Designing a minibinder against a Shewanella death domain-containing protein

How can a small protein hold on to a surface that mixes aromatic rings, acidic and basic side chains, and backbone groups available for hydrogen bonding? Covering the greasy parts is generally favorable, but each polar group removed from water needs a new partner. This site on a death domain-containing protein from Shewanella poses that problem for a 64-residue minibinder.

Target sequence: MNEIIFETSWGEKLCFSPLISKAIADKFDIESEEWQGLADMEFNSAASLVSRLGKRLPTSTELHELHLWLTKTSDRSWPIGVNAIWSSTKSRNGCHCSVLLFNANCDADNDSRHCFVSCVSTICAEA

Starting binder sequence: VSERIIKEFKEIAKEILEYYLRSGLDPNELRQLRRFKGPNGLVELRMRFYRENGKVKAVFEIRQ

A model of the two together, with the target as the first chain:
Amino acid sequence: MNEIIFETSWGEKLCFSPLISKAIADKFDIESEEWQGLADMEFNSAASLVSRLGKRLPTSTELHELHLWLTKTSDRSWPIGVNAIWSSTKSRNGCHCSVLLFNANCDADNDSRHCFVSCVSTICAEA
Amino acid sequence: VSERIIKEFKEIAKEILEYYLRSGLDPNELRQLRRFKGPNGLVELRMRFYRENGKVKAVFEIRQ
Repeated sequence: MNEIIFETSWGEKLCFSPLISKAIADKFDIESEEWQGLADMEFNSAASLVSRLGKRLPTSTELHELHLWLTKTSDRSWPIGVNAIWSSTKSRNGCHCSVLLFNANCDADNDSRHCFVSCVSTICAEA
Repeated sequence: VSERIIKEFKEIAKEILEYYLRSGLDPNELRQLRRFKGPNGLVELRMRFYRENGKVKAVFEIRQ
């Protein structure tokens, strides 16, 4: 599983990290569960971890663009149907949107659900 | 665990299975997971599929 870099439909160049491993979550002392080496965790844990990595959670719209990219390129290294990925998109109180990359379904989930985590950063062109 | 959450989990699994079959992917590779906090600790739902004698079979597991 490699980082993914592409230009969104609105012209931003984004870099998505590989899904956060259990080893990385443990290195930062973030409480998580594990599925085949990948960490899944509550929203607040995900937000804390990406902040400590100097990055951010993707919005639900950014995850939709990732879904389109994975579909277009037929990438099979990401487990797109196993679990949803946390987005920064807030829903009702105590909930955030999560996105299942398989179909880009965005559901409002209680923050206590455990989802996978990908960090995103915007790649700026240097002038 | 609410019956609604289980039903939603199974419906998503069925949708992914249909995609695997339509796309020629191996349903034995399909795995689904949902974990969340319940009243007695962490709840875990799992779904997997496999072929047996040309038929696709499903296994649903819940741990509380």

All structures and outcomes here are computed predictions, untested by experiment. Each round mutates the reference, meaning the best design so far. Target residues are always marked as such, and all others belong to the binder.

Problem 1. R31 and L33 rest on target W35, L33 pairs its backbone with target V82, and L42 lies against target E33 and H114. What do R31Q, L33Y and L42H do?

Solution. They bring a large predicted loss, and the binder has no reliable placement. Tyrosine may crowd the backbone pairing, but any of the mutations could be responsible. The starting design remains the reference.

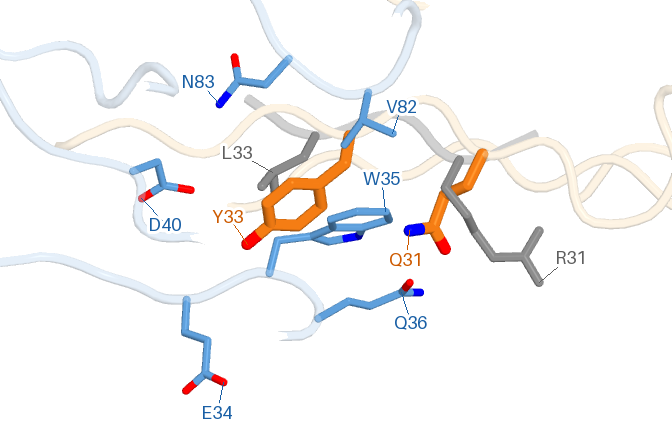
L33Y and R31Q near target W35 and V82, with old side chains gray, new ones orange and target residues blue. In every panel, a dashed line is a polar contact in that particular model; a bond that most other predictions lack is treated as absent in the text.

Problem 2. E15 touches target F102 and hydrogen-bonds to target N103. R35 makes a salt bridge with target D40, lies against target E33 and H114, and hydrogen-bonds to the backbones of target E34 and H114. How do E15N and R35K fare?

Solution. The pair is expected to hurt greatly, leaving no convincing complex. Lysine keeps the charge, so the cause may be the loss of arginine's broad hydrogen-bonding tip, or of E15's contacts.

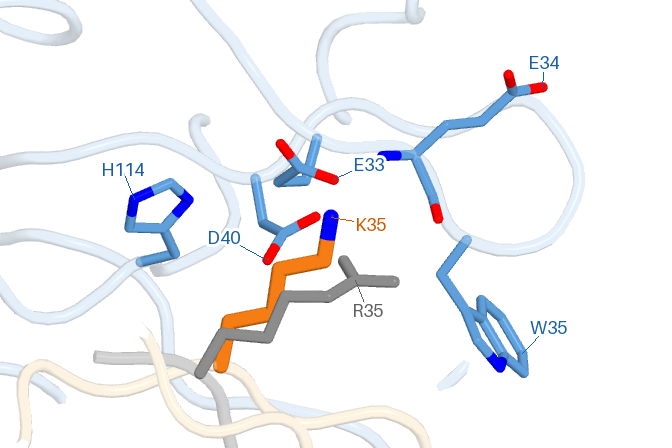
R35K, overlaid on the earlier pose, near target E34 and D40.

Problem 3. L25 leans on target R76, while L33 meets target W35 and V82. What follows from L25R and L33I?

Solution. The modelled interaction gets stronger, and this becomes the reference. I33 keeps the old contacts and adds packing against target V82 and N83, perhaps because its branched shape suits a strand. R25 lies against target R76 despite their like charges. Neither mutation can be credited alone.

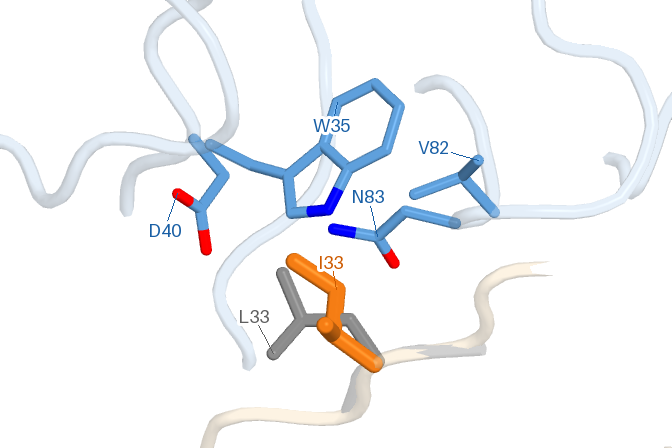
L33I beside target W35, V82 and N83.

Problem 4. Y19 covers target I80 and F102, and R35 pairs with target D40. What happens with Y19H and R35E?

Solution. They are expected to reduce affinity sharply. No dependable binding arrangement emerges, plausibly because glutamate brings negative charge toward target E33 and D40.

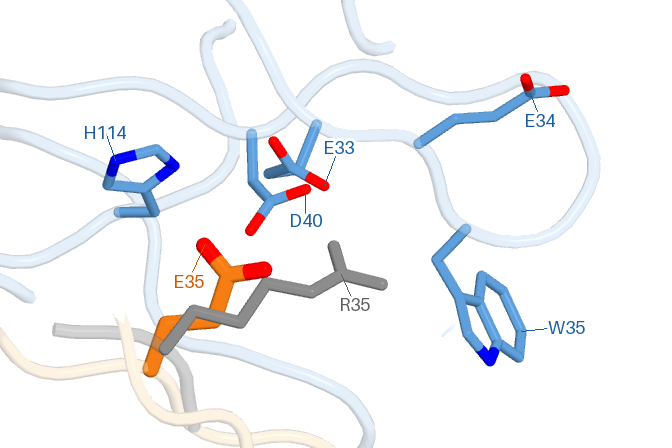
R35E, overlaid on the earlier pose, near target E33 and D40.

Problem 5. Y19 contacts target I80 and F102, Q32 grazes target G81 and V82, and F36 rests on target R113. What about Y19F, Q32M and F36T?

Solution. The result is a predicted gain, and all three are kept. F19 stays on target F102, M32 remains marginal, and T36 still meets target R113. I33 loses its packing against target V82, but K37 gains a backbone hydrogen bond with target S112, suggesting that the strand settles differently.

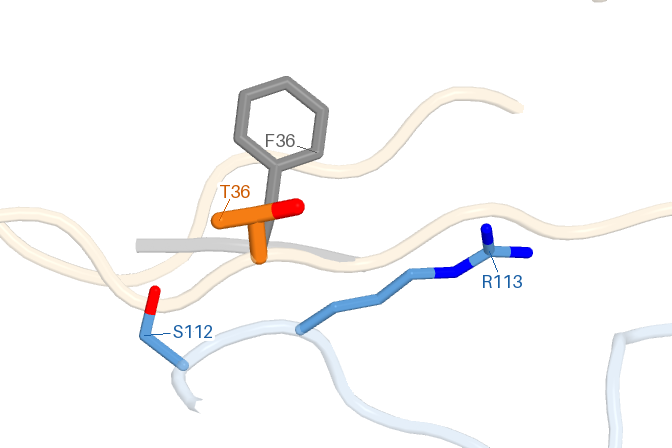
F36T beside target S112 and R113.

Problem 6. In the first helix, I16 touches target G81 and F102, and the backbone of S23 hydrogen-bonds to target R76. What do I16A and S23E bring?

Solution. They are expected to help, and both join the reference. A16 retains target F102, while E23 only skims target R76. F19 now reaches target I80, and Y20 settles against target G81, hydrogen-bonding to its backbone. The small alanine may make room for these rings.

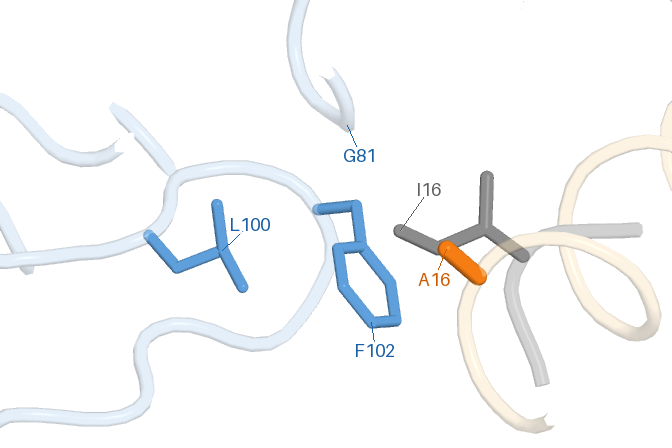
I16A near target G81, L100 and F102.

Problem 7. E23 skims target R76, E29 grazes target W35 and V82, and R35 bridges to target D40. How do E23D, E29R and R35T compare?

Solution. The modelled interaction gets far weaker, and its geometry is uncertain. A likely contributor is threonine, which lacks the reach and charge for the salt bridge.

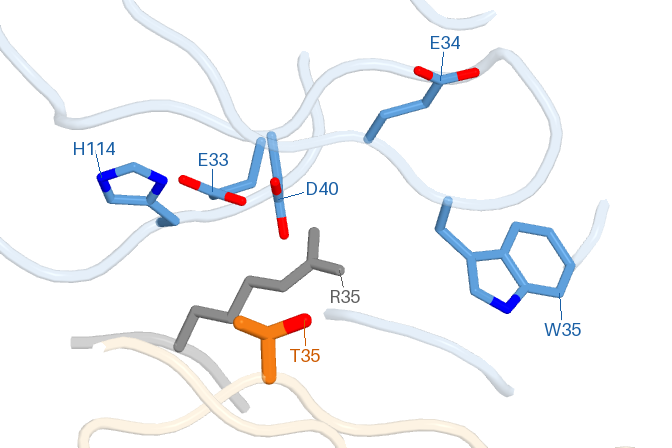
R35T near target E33, D40 and H114.

Problem 8. A16 touches target F102, and Y20 hydrogen-bonds to target G81. Loop residue R25 lies along target R76 and I80 and hydrogen-bonds to the backbone of target D75. What comes of A16V, Y20S and R25K?

Solution. A large predicted loss follows. V16 reaches target G81, S20 makes no lasting contact, and K25 only brushes target R76. F19 also leaves target I80. A new salt bridge between E23 and target R76 apparently cannot replace what is lost.

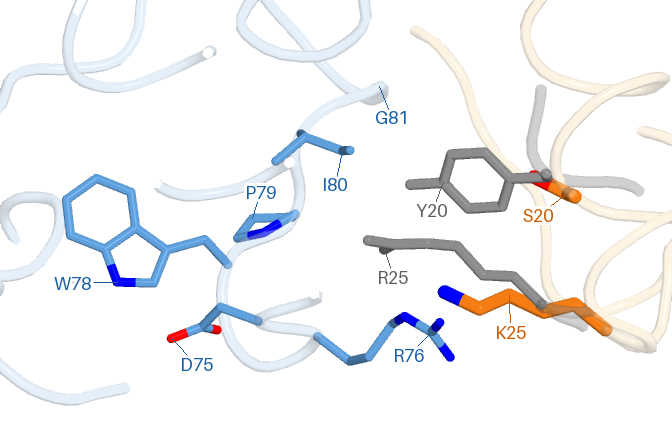
R25K and Y20S near target D75, R76, I80 and G81.

Problem 9. I12 grazes target L100 and F102, R31 holds target W35 through packing and a backbone hydrogen bond, and L42 meets target E33. What do I12L, R31L and L42F change?

Solution. They are expected to hurt badly. L12 sits against target L100, F102 and N105, and F42 adds target H114. However, L31 makes only glancing contacts, Y20 leaves target G81, and R35 loses its packing against target H114. The added hydrophobic contacts seem to come at the cost of more useful ones.

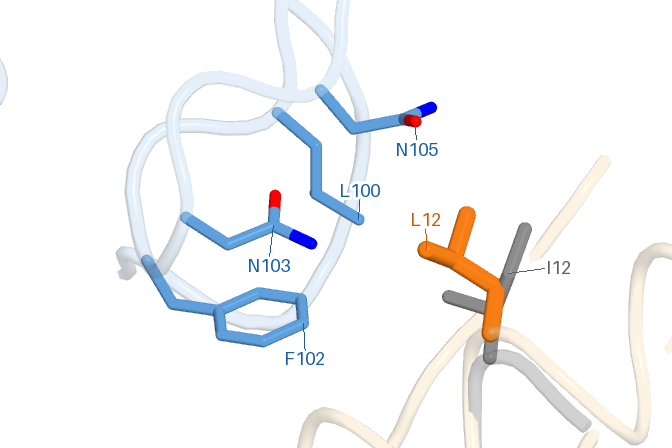
I12L near target L100, F102 and N105.

Problem 10. In the loop, E29 brushes target W35 and V82, and L30 covers target G81. What is the effect of E29Q and L30H?

Solution. Predicted affinity falls. Q29 has no stable contact, and although H30 hydrogen-bonds to the backbone of target G81, R31 loses target W35 and R25 loses target I80. The loop may shift to accommodate the histidine.

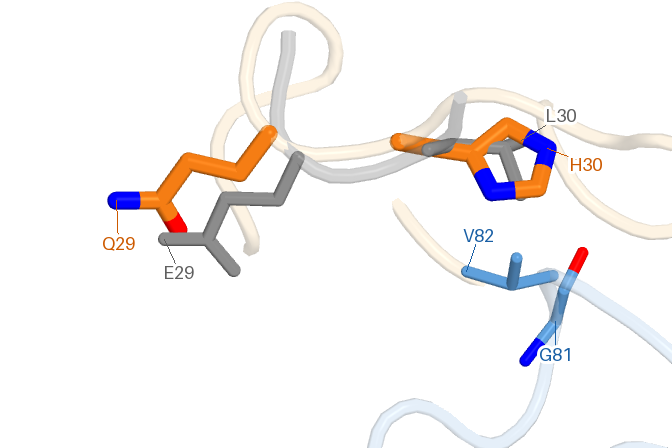
L30H and E29Q near target G81 and V82.

Problem 11. E29 lies at the fringe of target W35, which R31 contacts directly. How do E29D and R31A turn out?

Solution. The modelled interaction weakens. D29 drifts out of contact, A31 scarcely reaches target W35, and Y20 and R25 lose their hydrogen bonds to the target backbone. The long R31 side chain may help position this region by lying on the tryptophan ring.

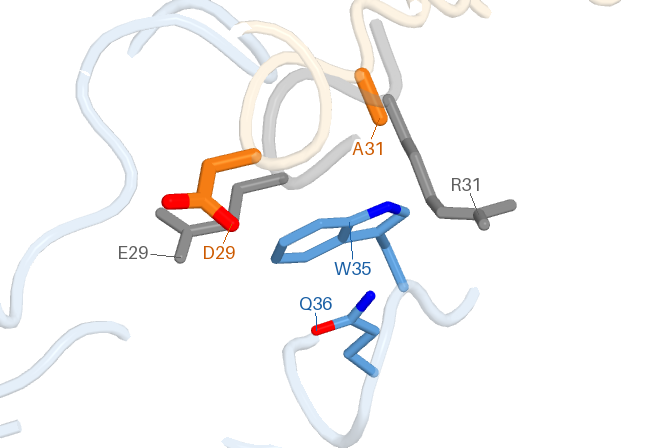
R31A and E29D near target W35 and Q36.

Problem 12. F19 covers target I80 and F102, M32 skims target G81 and V82, and T36 touches target S112 and R113. Where do F19Y, M32L and T36D lead?

Solution. They lead to a predicted loss. Y19 and L32 keep similar contacts, while D36 retains only target R113. Y20 leaves target G81, and R31 loses its hydrogen bond to target W35. These indirect changes may matter, though their cause is unclear.

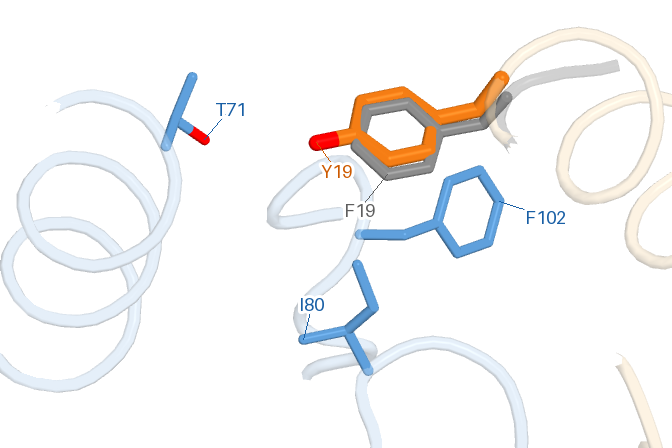
F19Y near target T71, I80 and F102.

Problem 13. E15 rests on target F102, R25 engages target D75, R76 and I80, and R35 pairs with target D40. What results from E15A, R25A and R35T?

Solution. Affinity is expected to drop steeply, and the binder cannot be placed with confidence. Shortening all three side chains probably removes support across the interface.

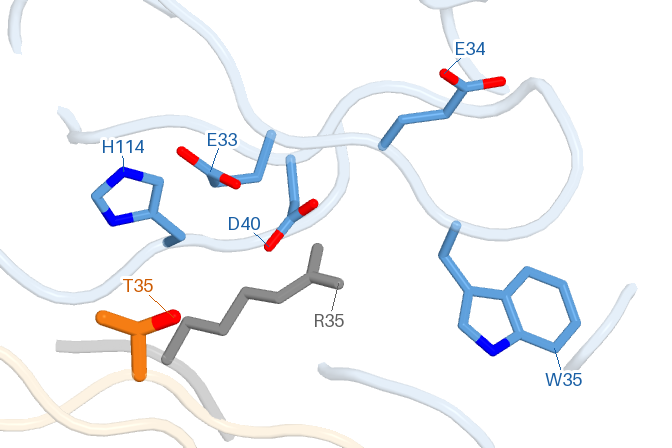
R35T, overlaid on the earlier pose, near target E34, D40 and H114.

Problem 14. R35 and L42 both touch target E33, and R35 also bridges to target D40. What if they are mutated together as R35T and L42F?

Solution. The predicted loss is large, with no trustworthy placement. L42F still allows a defined complex in round 9, which points toward R35T, although position 35 is never mutated alone.

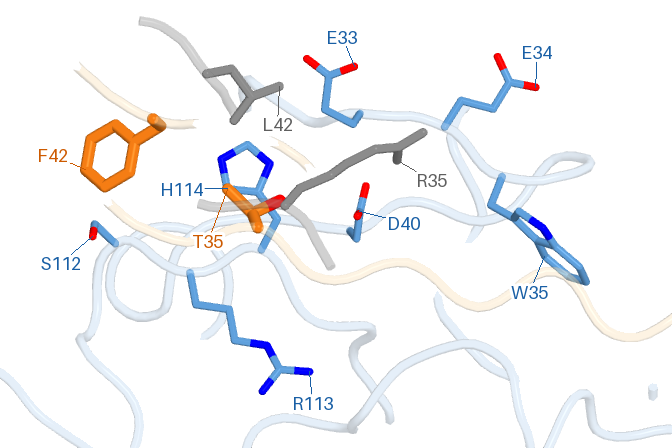
R35T and L42F near target E33, D40 and H114.

Problem 15. R31 holds target W35, while R34 forms a salt bridge with target D109 and lies against the like-charged target R113. What do R31K and R34V do?

Solution. They are expected to reduce affinity greatly. K31 still touches target W35 without the hydrogen bond, V34 keeps only target R113, and K37 loses its backbone bond to target S112. The salt bridge may be worth more than relief from repulsion.

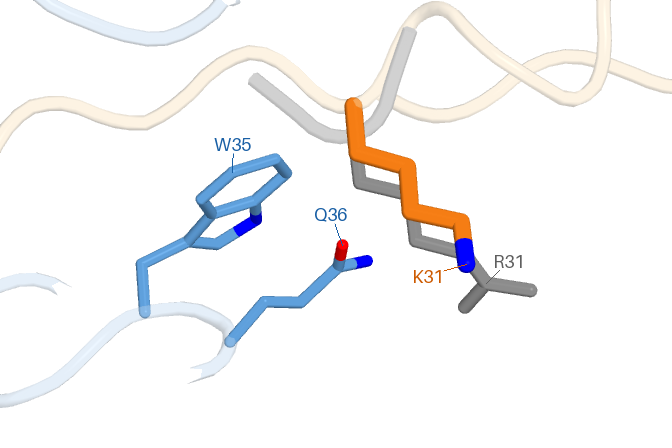
R31K beside target W35 and Q36.

Problem 16. E29 grazes target W35 and V82, and T36 sits against target S112 and R113. How do E29M and T36D fare?

Solution. Predicted affinity is about unchanged, and the reference stands. M29 remains peripheral. D36 hydrogen-bonds to target S112 and the backbone of target R113, possibly offsetting the lost backbone bond between K37 and target S112.

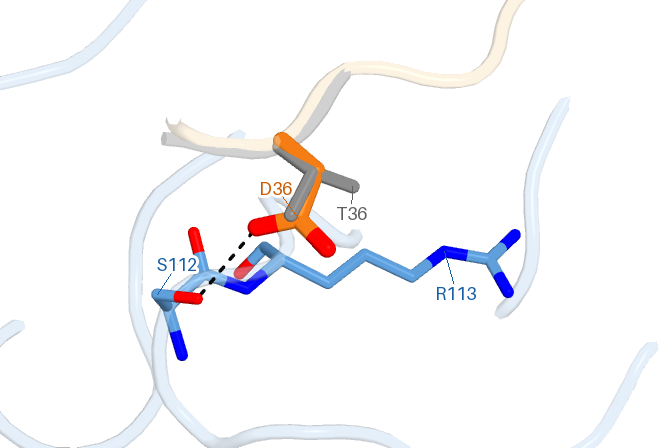
T36D beside target S112 and R113.

The best design is the reference from round 6, carrying I16A, Y19F, S23E, L25R, Q32M, L33I and F36T. Its interface is confidently modelled, with a large predicted gain over the start.

Final binder sequence: VSERIIKEFKEIAKEALEFYLREGRDPNELRMIRRTKGPNGLVELRMRFYRENGKVKAVFEIRQ

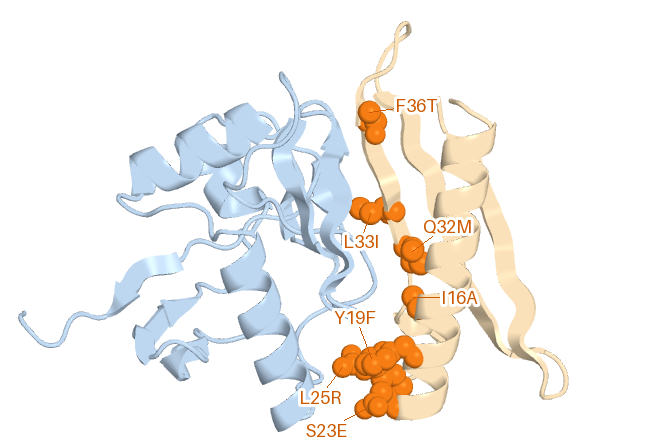
The final complex, with the target pale blue, the binder pale orange and side chains that differ from the start as orange spheres.

What does this target want from a binder? The predictions favor a strand that pairs its backbone with target V82, H114 and S112. On it, they favor isoleucine at 33 against target W35, arginine at 34 for target D109, and arginine at 35 for the acidic patch around target D40. Position 36 accommodates a small polar side chain.

In the helix, they favor a small residue at 16 and phenylalanine at 19 against target F102, with tyrosine at 20 reaching target G81. In the loop, they favor arginines at 25 and 31 for target D75 and W35 respectively, and leucine at 30 over target G81.

Because mutations come in groups, these preferences are inferences. The predictions argue most consistently against replacing R35, even with lysine, and they also discourage new contacts that pull Y20 or R31 off the target.